# Fitting an antibody around an arginine

An arginine on a short helix stands out on one face of this target, a dinitrogenase iron-molybdenum cofactor biosynthesis domain-containing protein from the FCB group. Loops rich in glycine and histidine share the site, to which an antibody Fv was fitted.

Target sequence: MKIAIPLVSGKLSSHFGHCDQFGIYEIEENKIVSTKMENPPGHEPGALPKWLKENSVTLVLAGGMGSRAQNLFESFGIHVSIGVPSWTPEEIVKAYLEDKLPIGDNICDH

Starting antibody: VH: QVQLQESGPGLVKPSQTLSLTCSFSGFSLSTIGIGVGWIRQPSGKGLEWLAHIYGSGSKNYNPSLKSRLTISKDTSKNQVSLKITSVTAADTAVYFCAHDREEYDTTDYWGQGTLVTVSS VL: DIQMTQSTSSLSASVGDRVTITCRASQSINLKLNWYQQKPGKAVKLLIYYASVLYSGVPSRFSGSGSGTDYTLTISSLQQEDFATYFCQQGASPAVTFGQGTKLEIK

Predicted structure:
Amino acid sequence: MKIAIPLVSGKLSSHFGHCDQFGIYEIEENKIVSTKMENPPGHEPGALPKWLKENSVTLVLAGGMGSRAQNLFESFGIHVSIGVPSWTPEEIVKAYLEDKLPIGDNICDH
Amino acid sequence: QVQLQESGPGLVKPSQTLSLTCSFSGFSLSTIGIGVGWIRQPSGKGLEWLAHIYGSGSKNYNPSLKSRLTISKDTSKNQVSLKITSVTAADTAVYFCAHDREEYDTTDYWGQGTLVTVSS
Amino acid sequence: DIQMTQSTSSLSASVGDRVTITCRASQSINLKLNWYQQKPGKAVKLLIYYASVLYSGVPSRFSGSGSGTDYTLTISSLQQEDFATYFCQQGASPAVTFGQGTKLEIK
Repeated sequence: MKIAIPLVSGKLSSHFGHCDQFGIYEIEENKIVSTKMENPPGHEPGALPKWLKENSVTLVLAGGMGSRAQNLFESFGIHVSIGVPSWTPEEIVKAYLEDKLPIGDNICDH
Repeated sequence: QVQLQESGPGLVKPSQTLSLTCSFSGFSLSTIGIGVGWIRQPSGKGLEWLAHIYGSGSKNYNPSLKSRLTISKDTSKNQVSLKITSVTAADTAVYFCAHDREEYDTTDYWGQGTLVTVSS
Repeated sequence: DIQMTQSTSSLSASVGDRVTITCRASQSINLKLNWYQQKPGKAVKLLIYYASVLYSGVPSRFSGSGSGTDYTLTISSLQQEDFATYFCQQGASPAVTFGQGTKLEIK
């Protein structure tokens, strides 16, 4: 599986659509086997989920993402987990793999 | 270049169905990441979101009004429609349709609005 | 539903003033907060999204800040064209909601 994390200044960006890079982490057998840093695409409609799909990303870990954005990524087969703290991507991926990452939906009903 | 225009009946009697049409240009609902929403504003009051329809055909409705709302699209005509059943005076408002960028959760282009009055 | 509260319905100010408009959510919305400007006879304009990101073409005198439940829109030096009603809006849940609006009037 491949995990993408939006970053600003080396940490998870609290602004999903306002980041300077994406960290892309390939996971095999619960271990990181590849890492790369990529510049995000432009702001054209659908560019970001398409680009993540082309990079074989199946999961985005984000601080905040609105419900419409989550719906769009899910329609590309890209799962989204939100509420992730602004940690380093290494800390985030490690916590995710240990099942200790605080994860929730961005839908705040009730 | 993105433009939206609402059209509606102007006057509707209580208990009838209100039908609204949004005609737009400068984009297509076949474009990934684009949606159209409906928002209304009663006189002297704030904005109330009613519904969105996505390019995928997915729909979201205001849960307090969901049983009375139907949103639909005609992609070939560049149109989105909203129906509100069983109207009352509380449905008197200016109705806006608007362009939505799904990946940013932004409603970035709005029509000018059309006034609908519910009166006997 | 997430309720959005703009505690000030009307605010008087002069050209050149620094103006701050506040918005509070009934629960954390994790920066999914937009600001809109409405003038009579004109289309509603998006100003700020993701709490602090300036929309394309919006003057730099507009800025947004906040986190969790508390958000602000600031106009650093008020201009004549800025007299309008300002709405906040959350997009954290499928049920989008707006604040009641703050009308900014000439003193």

Every structure and effect on binding here came from a computer model, and none was measured. Each mutant was built on the best design so far, called the reference, and compared with it. Numbering runs sequentially along each chain rather than by an antibody scheme. Antibody residues are marked heavy or light, and all others belong to the target.

In the starting model, the arginine, R68, lay against heavy H52, Y54 and D105 and formed a salt bridge with heavy D100. Heavy CDR-H3 also reached the loop from H43 to G46, while the light chain covered the stretches from S14 to H18 and from G63 to S67.

## The arginine helix and its neighbours

The first mutant, heavy Y54R with light S52Y, was predicted to bind far worse. Heavy Y54 in CDR-H2 had rested against R68, and light S52 in CDR-L2 had only grazed H15. The mutant could not be placed reliably on the target. An arginine facing R68 may have been repelled, though the bulky new tyrosine could also have been responsible.

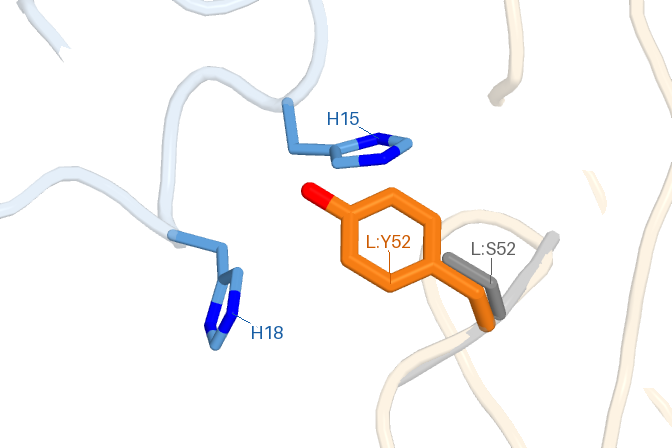
Light S52Y, laid onto the reference pose near target H15 and H18, with the old side chain gray, the new one orange and target residues blue. Throughout, dashed lines are the polar contacts of just the one model drawn; the discussion ignores those that don't recur across predictions.

Light N30L/P94D left predicted binding about the same, so the reference stayed. In CDR-L1, light residue 30 traded a hydrogen bond to the G63 backbone for nonpolar contact with I82. In CDR-L3, where proline had leaned on S67, aspartate hydrogen-bonded to S67 and N71. Heavy D105 also gained a salt bridge with R68. The new bonds may merely have repaid the cost of taking polar groups out of water.

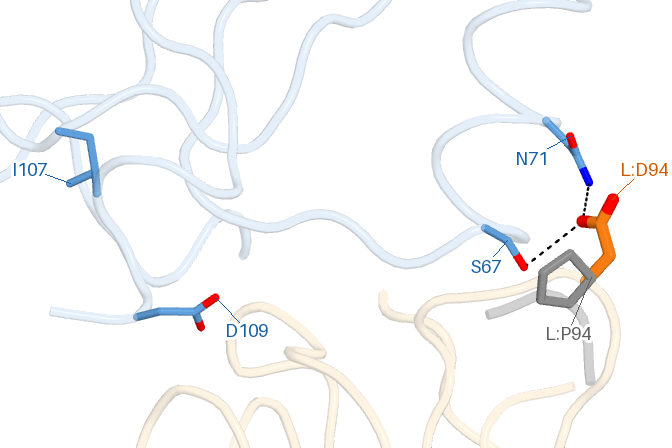
Light P94D with target S67, N71, I107 and D109.

Heavy Y104F with light S93D was predicted to bind worse. Without its hydroxyl, the CDR-H3 ring still met G17 and also reached H43. The aspartate in CDR-L3, however, lost the backbone hydrogen bond that serine had made to S67, and heavy E103 came away from L72. Either loss could have mattered.

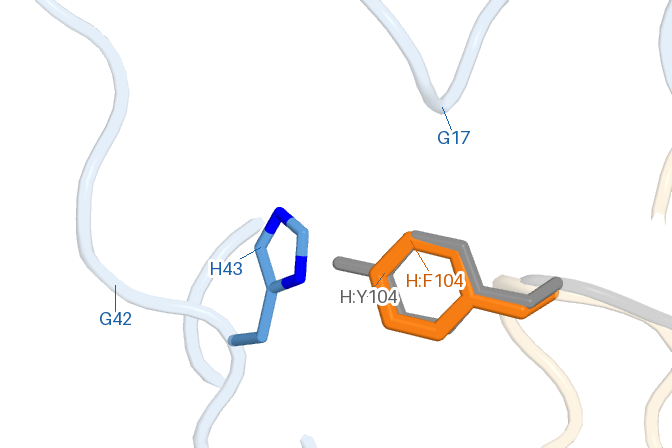
Heavy Y104F beside target G17, G42 and H43.

The single substitution light A92L was predicted to bind worse. This CDR-L3 alanine had sat just within reach of S67, I107 and C108. With leucine there, the main chain hydrogen-bonded to S67, and heavy D105 added a hydrogen bond and a salt bridge to R68. These apparent gains did not explain the result.

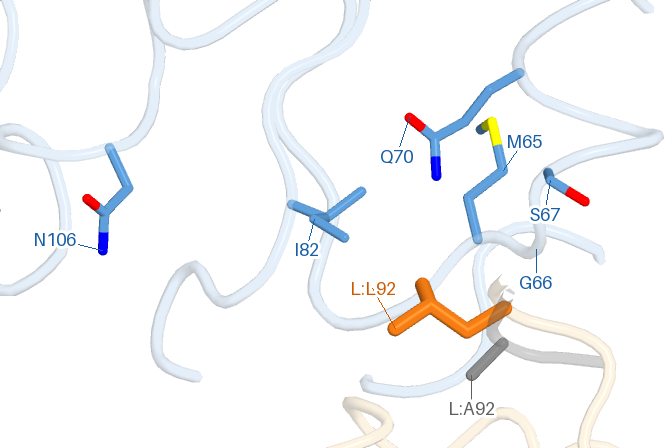
Light A92L among target M65, G66, S67, Q70, I82 and N106.

For heavy Y54D/E103V, predicted binding was far worse. Heavy Y54 had flanked R68, while heavy E103 in CDR-H3 had lain against P45 and L72 and hydrogen-bonded to the G46 backbone. No dependable arrangement emerged for the mutant. Aspartate lacks the flat ring that can support an arginine, and valine lacks glutamate's reach and polar tip, so both were plausible causes.

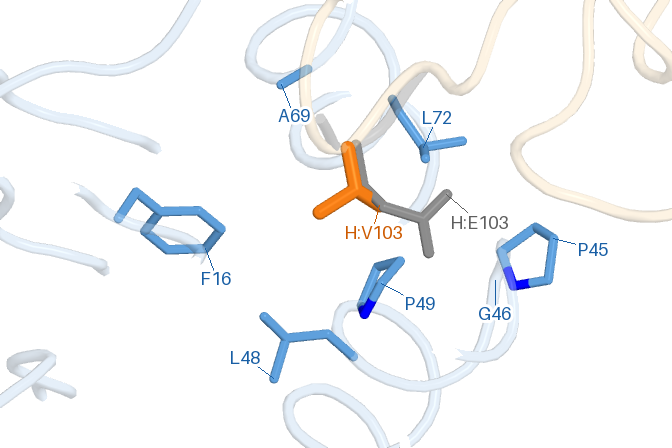
Heavy E103V with nearby target residues, including P45, G46, P49 and L72.

## The isoleucine patch and the P45 loop

Light N30L/A92L was predicted to bind better and became the reference. Light L30 gave up asparagine's bond to G63 and settled against I82 and G83. Light L92 pressed on I107, which alanine had only brushed, and paired its backbone with that of S67. Heavy D105 gained a salt bridge and a hydrogen bond to R68 while losing its bond to S67.

Light A92L had hurt alone, so its effect had to be read alongside light N30L. The two leucines may have covered the nonpolar patch at I82 and I107 together, although light N30L was never tried by itself.

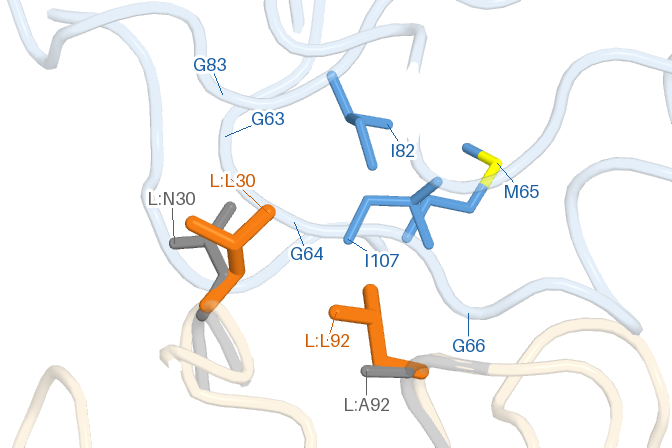
Light N30L/A92L near target G63 to G66, I82, G83 and I107.

Heavy R101Y with light V53L was predicted to bind about as well as the reference and was not kept. In CDR-H3, tyrosine reproduced arginine's hydrogen bond to the H43 backbone and its contact with P45. In CDR-L2, leucine lay against H15 and H18 as valine had. A few contacts shifted elsewhere, but each new side chain seemed to do its predecessor's job.

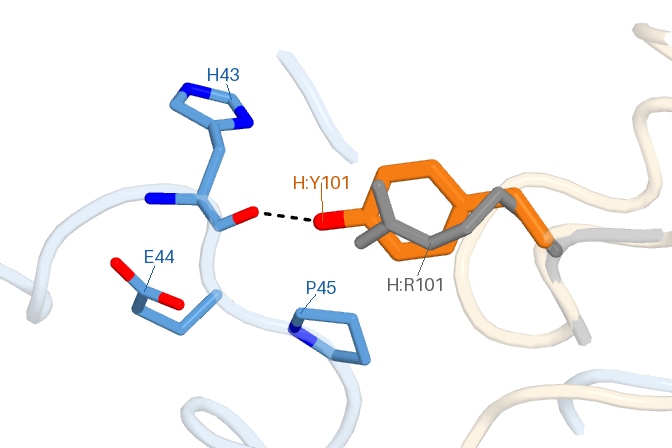
Heavy R101Y against target H43, E44 and P45.

With heavy E103V/Y104T, the antibody was predicted to bind far worse. Heavy E103 had hydrogen-bonded to the backbone of G46 and A47 and touched P49 and L72, while heavy Y104 had met G17 and bonded to H43. The mutant docked differently, with valine against M1, L59 and Y96 and threonine lacking a consistent partner. Shortening both side chains probably removed much of what located CDR-H3 at the site.

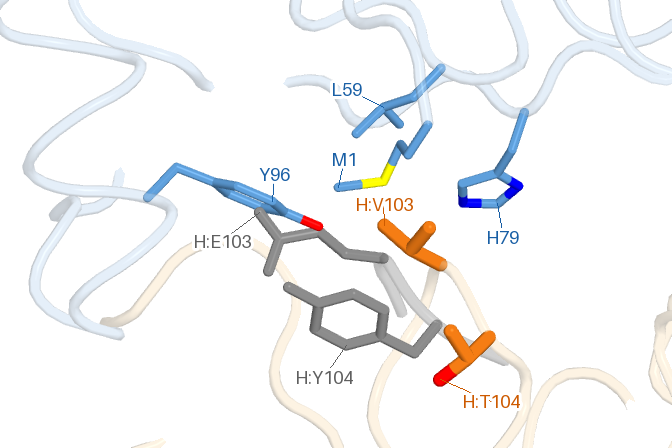
Heavy E103V/Y104T near target M1, L59, H79 and Y96, with the reference laid onto the mutant's pose.

## The light chain loops and the site's rim

Light Y50N/G91S was predicted to bind better, and both substitutions were carried forward. The CDR-L2 tyrosine had covered H15, F16 and G64, with hydrogen bonds to the F16 and G64 backbones. Asparagine instead bonded to H15 through its own main chain. In CDR-L3, serine skimmed G66, S67 and R68 as glycine had. Light K32 gained contact with G64, and light L92 lost I107.

The contacts gave no clear reason for the gain. A smaller residue may have eased crowding, or replacing a flexible glycine may have steadied CDR-L3.

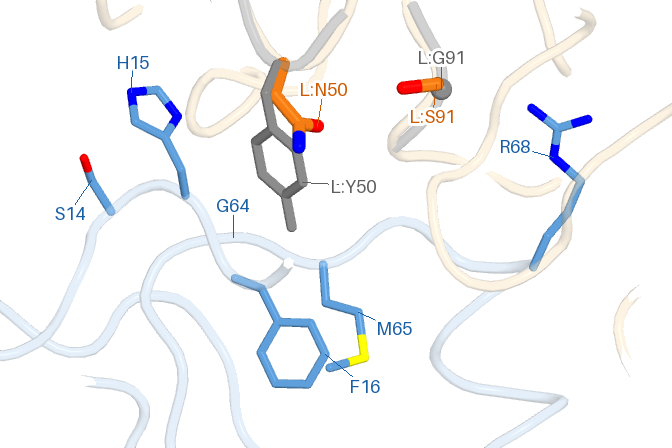
Light Y50N/G91S with target S14, H15, F16, G64, M65 and R68.

Pairing heavy I32Y with light L30Q gave a mutant predicted to bind worse. The CDR-H1 tyrosine kept isoleucine's backbone bond to G46 and contact with F76, and added L72 and S75. Glutamine, though, hardly engaged G64, I82 and G83, where leucine had nestled. Light L31 also let go of S14, and light K32 of G64. This suggested a preference for a nonpolar light residue 30, without clearing the tyrosine.

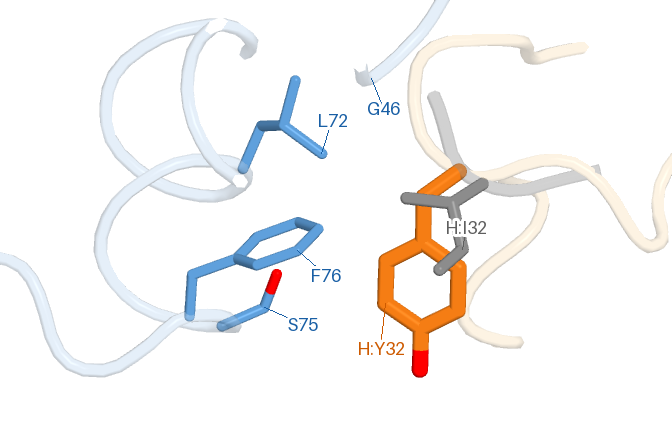
Heavy I32Y beside target G46, L72, S75 and F76.

Light V53Q/L92H was predicted to bind far worse. Glutamine retained valine's contact with H18, and histidine retained the backbone pairing with S67. Nearby, light L30 lost G83 and light K32 lost G64, modest changes for so large a drop. A polar ring may have fitted poorly near the isoleucine patch, but it was not tested alone.

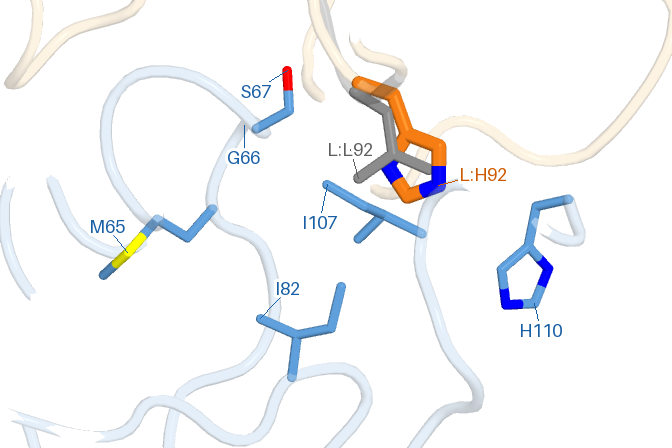
Light L92H among target M65, G66, S67, I82, I107 and H110.

## The backbone around G46

Heavy E103R, on its own, was predicted to bind worse. Glutamate's bonds to G46 and A47 disappeared, along with its contacts to P49 and L72. The antibody took another pose, in which the arginine lay against M1, Y96 and L97, hydrogen-bonded to target N30 and formed a salt bridge with D99. A carboxylate can accept hydrogen bonds from backbone NH groups, whereas arginine and valine side chains cannot. That would account for the poor showing of all the mutants at this position.

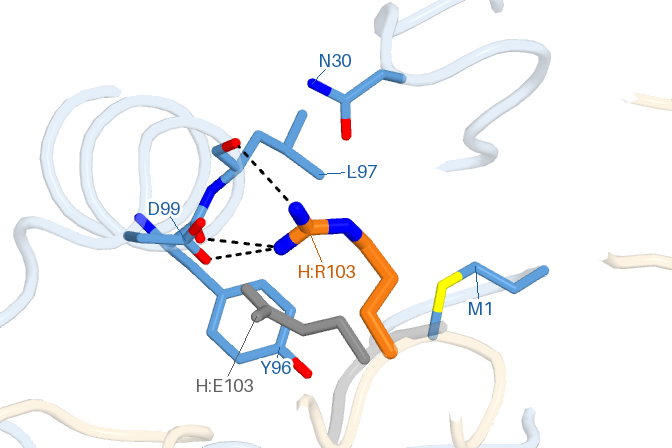
Heavy E103R near target M1, N30, Y96, L97 and D99, with the reference laid onto the mutant's pose.

For heavy G33K with light S52R, the prediction was far worse binding. The CDR-H1 glycine had made only glancing contact with L72, and light S52 had hydrogen-bonded to H15. The model found no convincing placement for the mutant. Both substitutions put long, positive side chains in place of tiny ones, and either could have run out of room.

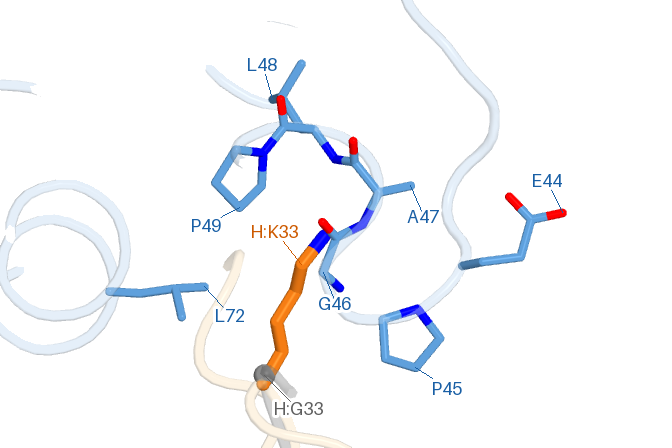
Heavy G33K, laid onto the reference pose beside target E44 to P49 and L72.

## The histidines H15 and H18

Light V53K made little difference to predicted binding and was set aside. Valine had touched H18, and lysine touched both H15 and H18, while light K32 lost G64. Together with the earlier leucine, this suggested a tolerant position where a charged tip could remain in water.

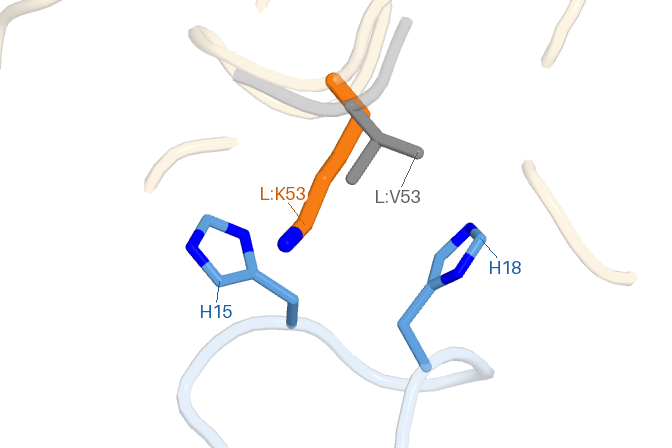
Light V53K next to target H15 and H18.

Light K32S was predicted to bind better and became the reference. The CDR-L1 lysine had stretched along G64 and M65, whereas serine hydrogen-bonded to H15. Its neighbours adjusted: light L31 gained H15, and light L30 exchanged G83 for I107. Heavy D105 moved a hydrogen bond from the G66 backbone to that of S67, and light Y49 lost its bond to H18. Here the gain belonged to one substitution, perhaps because a small, uncharged residue let the loop sit more comfortably against H15.

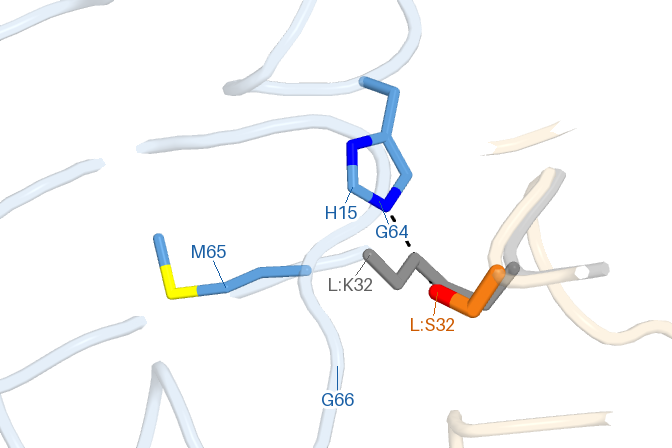
Light K32S with target H15, G64, M65 and G66.

## The whole interface

The best design carried light N30L/K32S/Y50N/G91S/A92L with an unchanged heavy chain. It was predicted to bind far better than the starting antibody, and its interface was modelled with confidence.

Final antibody: VH: QVQLQESGPGLVKPSQTLSLTCSFSGFSLSTIGIGVGWIRQPSGKGLEWLAHIYGSGSKNYNPSLKSRLTISKDTSKNQVSLKITSVTAADTAVYFCAHDREEYDTTDYWGQGTLVTVSS VL: DIQMTQSTSSLSASVGDRVTITCRASQSILLSLNWYQQKPGKAVKLLIYNASVLYSGVPSRFSGSGSGTDYTLTISSLQQEDFATYFCQQSLSPAVTFGQGTKLEIK

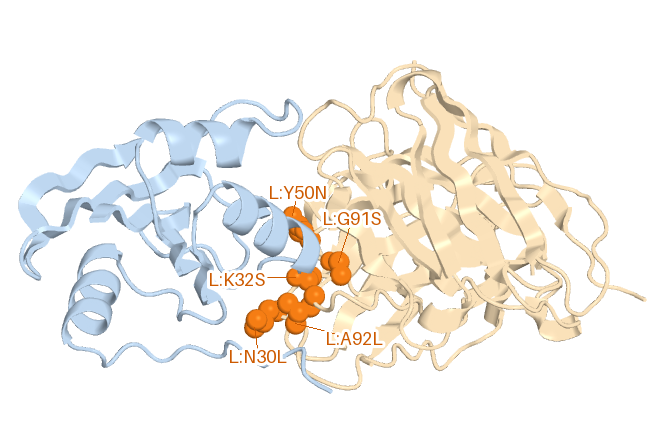
The final complex, with the target pale blue, the antibody pale orange and side chains that differ from the start as orange spheres.

The predictions favored acidic CDR-H3 side chains that meet exposed target backbone: heavy E103 at G46, and heavy D105 at S67 to A69. They also favored keeping the rings of heavy Y54 against R68 and heavy Y104 against H43. The evidence was most direct for heavy E103, since the tyrosines were changed only in pairs and heavy D105 was never varied.

On the light chain, the favored pattern was leucine at both 30 and 92, facing I82, I107 and C108, with the CDR-L3 backbone bonded to S67. Near H15, smaller polar residues did well: serine at light 32, and asparagine at light 50 when accompanied by serine at light 91. Heavy 101 and light 53 allowed some variety.

The predictions argued against replacing heavy E103 and, less certainly, against polar residues at light 30 or 92 and bulky ones at heavy 33 or light 52. Extra contacts alone were a poor guide, and the favored designs kept the heavy chain's hold on the target backbone while matching light chain residues to the size and polarity of the surface they faced.